The target was a response regulator from Armatimonadota containing a CheY-like receiver domain and an HTH DNA-binding domain; the sequence shown may cover only one domain.

Target sequence: MSSSQQYQAEIPKRIRLTRREKEILSLIGEGHPSKRVAEMLFVSKRTVDFHLDNIYHKLHVKNRLQALQLARRLGLLSASEVGDSGVGLEEP

Starting minibinder sequence: PSQELKNRVESAMEEIAAVLKLPGHSEEDKARLREIKALLSALYNGRVSVREVLDATEEAVRKAEDKEVRNLFKMIRGILKRNLQ

In silico complex, binder last:
Amino acid sequence: MSSSQQYQAEIPKRIRLTRREKEILSLIGEGHPSKRVAEMLFVSKRTVDFHLDNIYHKLHVKNRLQALQLARRLGLLSASEVGDSGVGLEEP
Amino acid sequence: PSQELKNRVESAMEEIAAVLKLPGHSEEDKARLREIKALLSALYNGRVSVREVLDATEEAVRKAEDKEVRNLFKMIRGILKRNLQ
């Protein structure tokens, strides 16, 4: 039972996405499907899907939509850098 | 090594780890993947040069049996060649 009152996402500082996982999450957050991400990163789609599965596991979510919603809430995306259409986005 | 090279090497090591966990690869290709990952780790820590890893990666490209594995080594080769300049 994963019923810990959904607090498993409460501590973003303890969630450690790897650099690759952050890169993939960012590209997914820009709206790219896995196949396009694979092309952009010069890897197979199944490798991207493997990374996504690891991301979902680490975030305790079940799918892409949930992952992006949580990541935006917790500041795990490079949202200020990715141009996620966020209000107040600053350029580097 | 520069922070940019360290970042790309870290991502490349993560890719190798991901591919090693996927089914369908020969033991020979798995061994090549582990060898290149170890060399990338050494490069990350400044223990070997970019050229040393590039030379090993070129051999890995030639010997790779699976297309997915060969393409991964080609991507790593590209990272390394760019950082010789």
């Amino acid at each position: 039972m994963s019923s810990s009152q959904q607090y498993q996402a409460e501590i973003p500082k303890r969630i450690r996405l790897t650099r690759r996982e952050k890169e993939i999450l960012s590209l997914i957050g820009e709206g790219h499907p896995s196949k396009r991400v694979a092309e952009m990163l010069f890897v197979s789609k199944r490798t991207v899907d493997f990374h996504l599965d690891n991301i979902y596991h680490k975030l305790h979510v079940k799918n892409r939509l949930q992952a992006l919603q949580l990541a935006r809430r917790l500041g795990l995306l490079s949202a200020s850098e990715v141009g996620d259409s966020g209000v107040g986005l600053e350029e580097p | 090594p520069s922070q940019e090279l360290k970042n790309r090497v870290e991502s490349a090591m993560e890719e190798i780890a991901a591919v090693l966990k996927l089914p369908g690869h020969s033991e020979e290709d798995k061994a090549r993947l582990r060898e290149i990952k170890a060399l990338l780790s050494a490069l990350y820590n400044g223990r070997v040069s970019v050229r040393e890893v590039l030379d090993a990666t070129e051999e890995a490209v030639r010997k790779a049996e699976d297309k997915e594995v060969r393409n991964l080594f080609k991507m790593i080769r590209g990272i390394l060649k760019r950082n010789l300049q």

All target–binder structures were computed, and the binding outcomes drawn from them were predictions rather than measurements.

The first step changed the binder from E to S at position 14 and E to A at position 15, both in helix 1, and L to V at loop position 22. The starting design had no reliable placement on the target, so no contacts could be assigned. The variant was inferior by the score. It also lacked a reliable placement, leaving the decline unexplained, and the starting design remained the template.

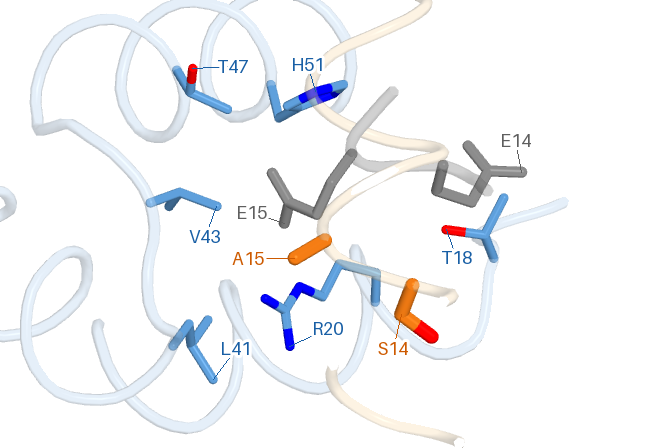
E to S at position 14 and E to A at position 15 near target R20 and H51, with old side chains gray, new ones orange and target residues blue. Dashes in these pictures mark polar contacts in a single prediction; the discussion ignores those that don't recur across predictions.

The second step made a single mutation, E to D at position 14, where the glutamate had no assignable contacts. By the score this variant was far superior, and it became the template. D14 packed against target T18 and R20 and hydrogen-bonded to the backbone of R19 and R20. The shorter side chain probably held its carboxylate at a suitable distance from those backbone amides.

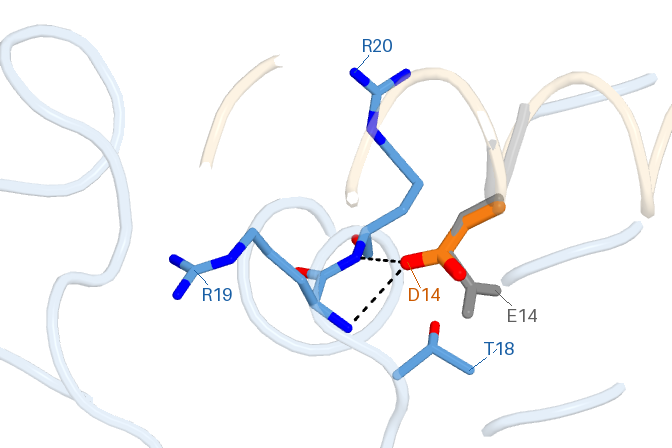
E to D at position 14, with target T18, R19 and R20.

Next, D to Y at position 14 replaced that aspartate and its backbone hydrogen bonds. The result was far inferior by the score, and the binder could no longer be placed with confidence. An aromatic ring was probably too large for the site and unable to reproduce those bonds.

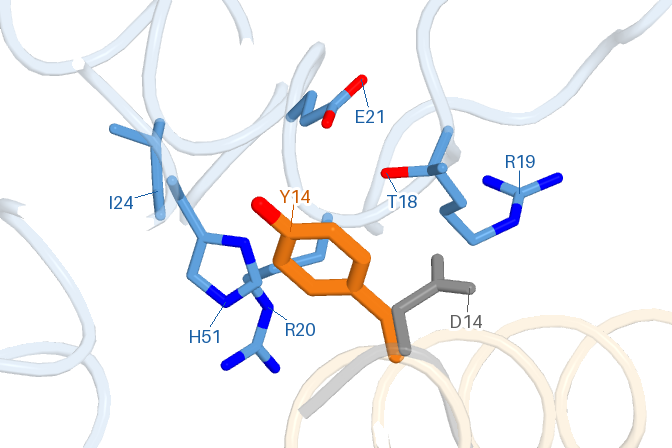
D to Y at position 14, beside target T18, R19 and R20.

Step four introduced L to F at position 22, where the loop leucine rested against target R46, T47 and F50. This variant proved far inferior by the score and had no dependable binding geometry. The larger, more rigid ring may have fitted poorly among these residues.

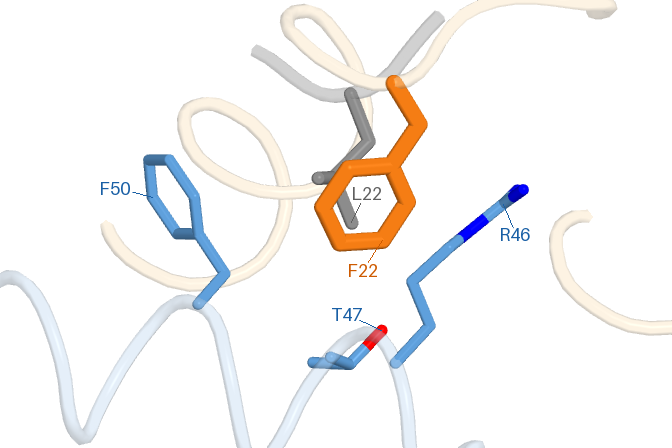
L to F at position 22, with target R46, T47 and F50.

The mutation E to V at position 10 replaced a helix 1 glutamate that packed against target R19 and formed a salt bridge with it. By the score, the variant was far inferior, and its placement was uncertain. Valine cannot pair with the arginine's charge, which probably contributed.

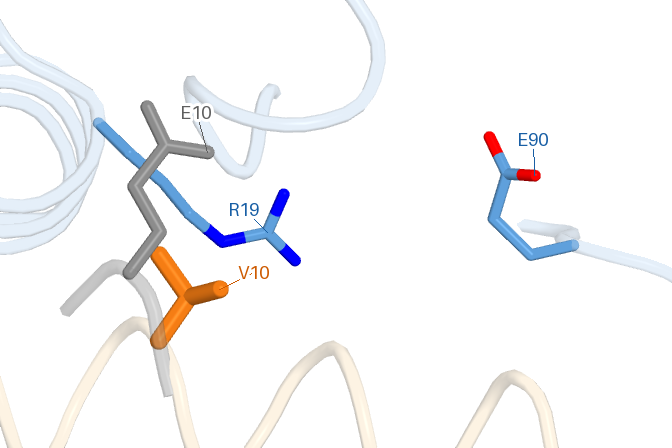
E to V at position 10, with target R19 and E90.

Step six combined E to D at position 15, A to V at position 18 and R to K at position 47. In helix 1, E15 formed a salt bridge with target R20, hydrogen-bonded to H51 and touched V43 and T47, while A18 lay against target F50 and H51. The binder's loop residue R47 made no consistent contact. The combination was far superior by the score, and all three mutations entered the template.

D15 kept the salt bridge and hydrogen bond and packed against target R20 and V43. V18 reached target T47 as well as F50 and H51, whereas K47 still had no steady partner. Elsewhere, binder S11 gained packing against target R20, and binder L22 lost its contact with T47. A closer fit of helix 1 was a likely explanation, although no mutation was tested alone.

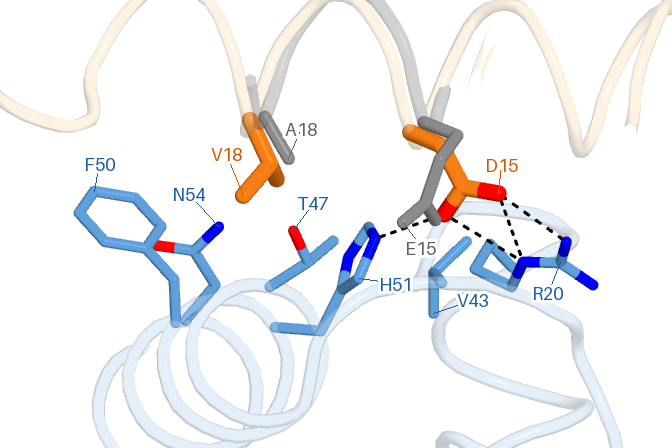
E to D at position 15 and A to V at position 18, with target R20, T47, F50 and H51.

Three helix 1 mutations followed: D to Y at position 14, V to M at position 18 and V to L at position 19. In this template D14 hydrogen-bonded to target T18 as well as the R19 and R20 backbone, V18 contacted target T47, F50 and H51, and V19 only grazed T47. The variant was far inferior by the score and yielded no trustworthy complex. Tyrosine had already been damaging alone and may have been sufficient here.

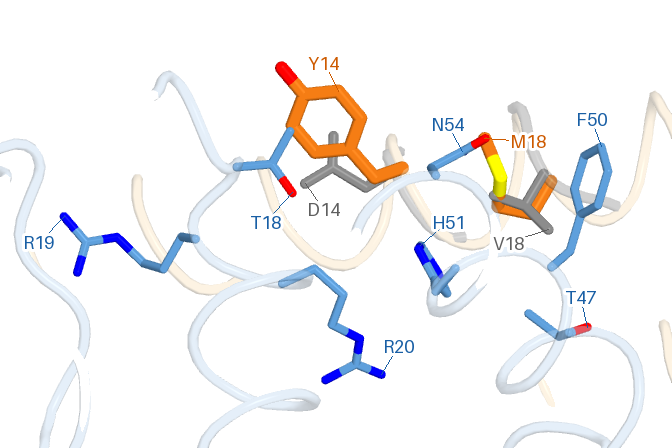
D to Y at position 14 and V to M at position 18, with target T18, R20, F50 and H51.

Step eight made D to S at position 14, L to F at position 22 and M to I at position 75. D14 held target residues 18 to 20, L22 lay against target R46 and F50, and M75 in helix 4 touched target F42. The outcome was inferior by the score. F22 and I75 retained their predecessors' partners, but S14 merely brushed target T18, R20 and H51. Binder D15 also lost its packing against R20 and V43, and binder P23 its backbone hydrogen bond to R46. Serine may have been too short to anchor the helix, though the other mutations could have contributed.

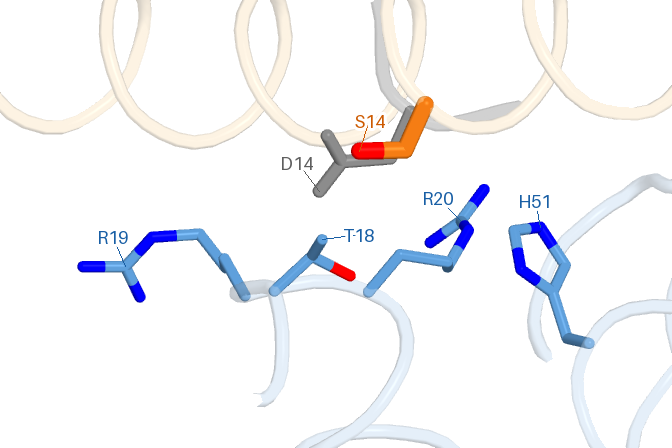
D to S at position 14, with target T18, R19, R20 and H51.

The ninth step joined E to D at position 10, L to F at position 22 and E to W at position 68. E10 paired with target R19, and L22 contacted target R46 and F50. E68 in helix 4 packed against target S44 and R46, with a hydrogen bond to the former and a salt bridge to the latter. By the score, this design was far inferior. D10 kept only its salt bridge, F22 touched only F50, and W68 retained only packing against R46. The D14 hydrogen bond to the target R19 backbone, the D15 contact with target V43 and the P23 bond to target R46 also disappeared. These scattered losses suggested a general loosening of the interface.

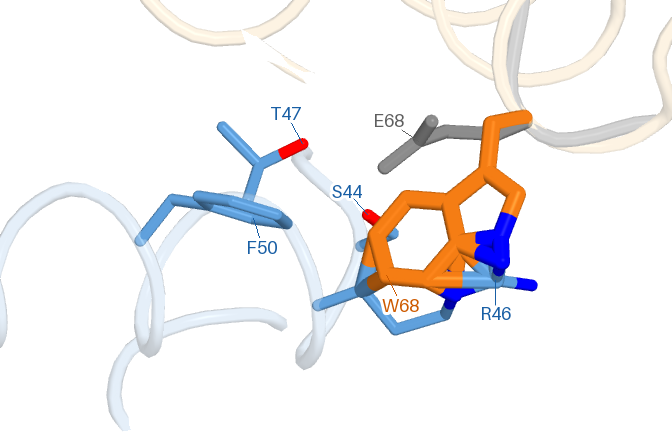
E to W at position 68, with target S44, R46, T47 and F50.

N to Q at position 7 lengthened a helix 1 residue that touched and hydrogen-bonded to target R19. The variant was about level with the template by the score and was not adopted. Q7 kept the packing without the hydrogen bond, suggesting that this bond contributed little.

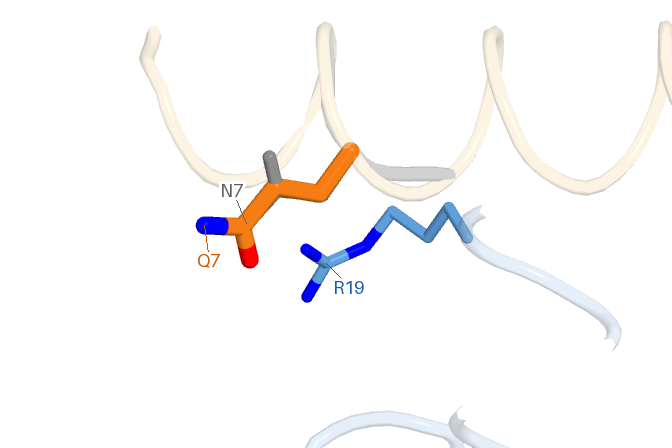
N to Q at position 7, with target R19.

Step eleven comprised D to L at position 14, D to E at position 15 and E to D at position 68. The original residues made polar contacts with target residues 18 to 20, with R20 and H51, and with S44 and R46, respectively. Far inferior by the score, the variant had no reliable placement. Leucine's inability to form side-chain hydrogen bonds was a plausible cause, but could not be separated from the altered reach of the two acids.

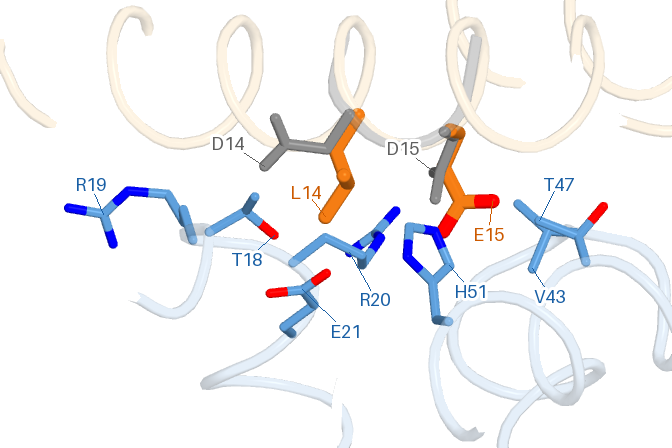
D to L at position 14 and D to E at position 15, with target T18, R20, V43 and H51.

D to N at position 14 then removed the charge from the residue bonded to target T18 and the adjoining backbone. The score was essentially unchanged, and the template kept D14. N14 lost the T18 hydrogen bond but preserved the packing and the bonds to the R19 and R20 backbone. Size and hydrogen-bond geometry therefore appeared to matter more than charge.

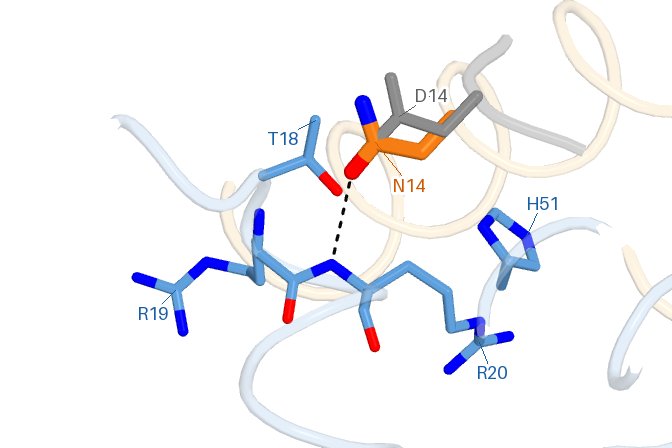
D to N at position 14, with target T18, R19, R20 and H51.

Step thirteen introduced D to L at position 14, V to Y at position 18 and K to F at position 21. D14 bonded to the target backbone, V18 sat against target T47, F50 and H51, and K21 in helix 1 also lay against F50. The design was far inferior by the score and could not be positioned confidently. Lost hydrogen bonds and crowding around F50 were both possible reasons.

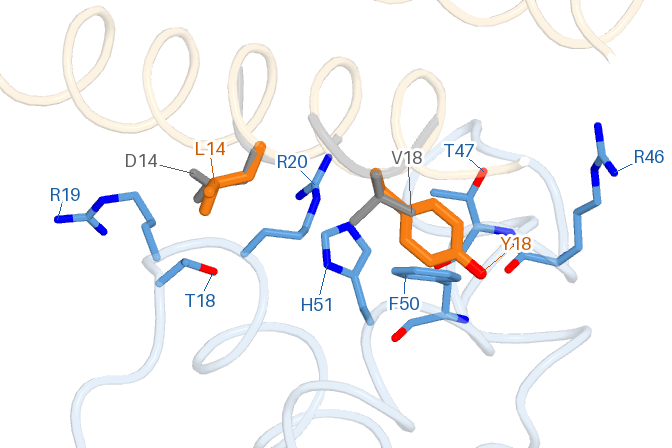
D to L at position 14 and V to Y at position 18, with target T18, R20, T47 and F50.

Another step made H to F at loop position 25, D to R at position 55 in helix 3 and K to R at position 81 in helix 4. Only H25 had a steady contact, a hydrogen bond to target R46. By the score the variant was comparable to the template, which was retained. F25 only skimmed R46 and neither new arginine engaged the target consistently, so the histidine's bond seemed dispensable.

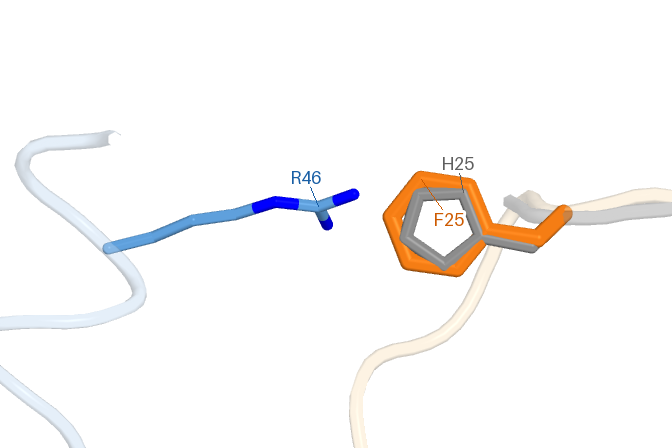
H to F at position 25, with target R46.

Step fifteen combined E to D at position 10, S to E at position 11 and L to K at position 22. E10 paired with target R19, S11 in helix 1 touched target R20 and hydrogen-bonded to E23, and L22 contacted target R46 and F50. This combination was far inferior by the score, with no credible binding geometry. Repulsion may have contributed, since the mutations would put an acid near target E23 and a base near R46.

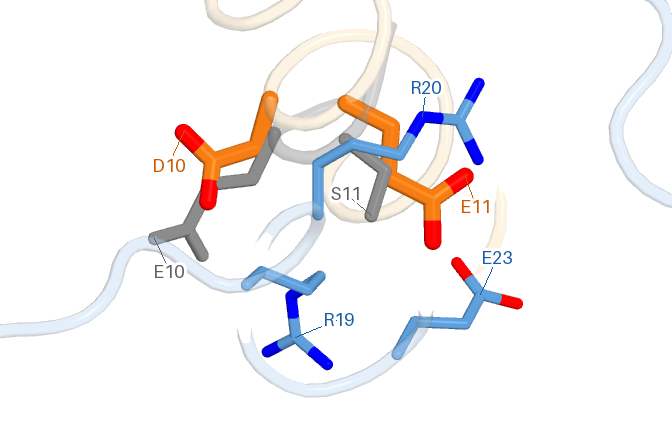
E to D at position 10 and S to E at position 11, with target R19, R20 and E23.

In step sixteen, the mutations were D to V at position 14, D to F at position 15 and K to V at position 21. The aspartates supplied polar bonds to target residues 18 to 20 and H51, and K21 touched target F50. The score marked the variant as far inferior, and its placement was unresolved. Nonpolar replacements for both aspartates probably left polar target groups without partners.

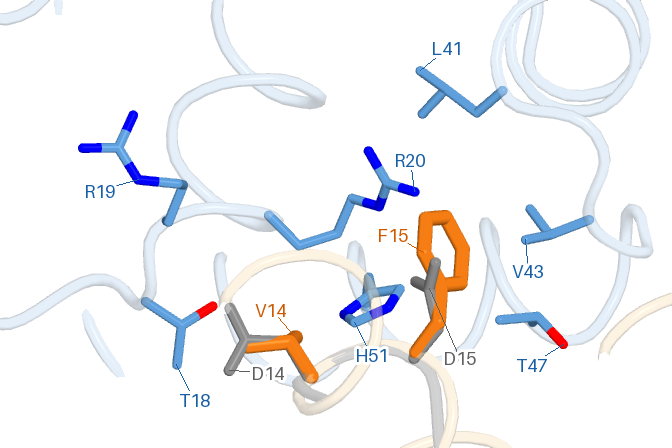
D to V at position 14 and D to F at position 15, with target T18, R19, R20 and H51.

The best design overall was the template from step six, which was far superior to the start by the score and had a confidently predicted interface. It carried E to D at positions 14 and 15, A to V at position 18 and R to K at position 47.

Final sequence: PSQELKNRVESAMDDIAVVLKLPGHSEEDKARLREIKALLSALYNGKVSVREVLDATEEAVRKAEDKEVRNLFKMIRGILKRNLQ

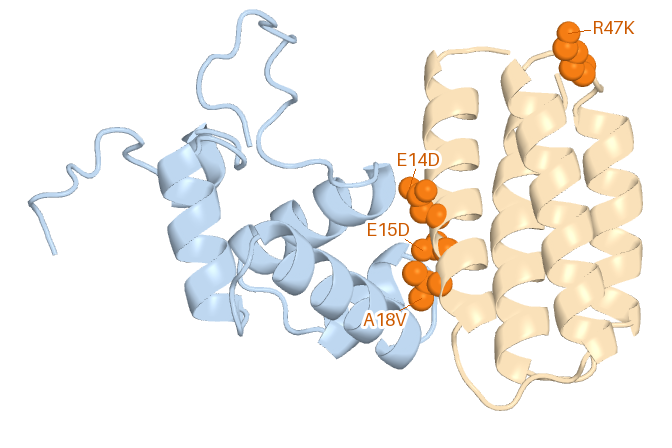
The whole final complex, with the target pale blue, the binder pale orange and side chains that differ from the start as orange spheres.

Overall, the predictions favored short polar side chains where helix 1 met target residues 18 to 20. The clearest preference was for D or N at binder position 14, bonded to the target backbone. Around it, the favored design used E10 to pair with target R19, S11 to bond to target E23, and D15 to engage target R20 and H51. Moderately sized aliphatic residues, V18 and L22, joined K21 against target F50. From helix 4, E68 bonded to target S44 and R46, and M75 touched target F42. Positions 11, 15, 18, 21, 68 and 75 were changed only in combinations, so their preferences were less certain, while positions 7, 25, 55 and 81 tolerated the mutations tried.

The predictions disfavored E or Y at position 14, V at position 10 and F at position 22. With less certainty, they also argued against serine or aliphatic residues at position 14, bulky residues at position 18, replacing E68, and placing like charges beside target E23 or R46.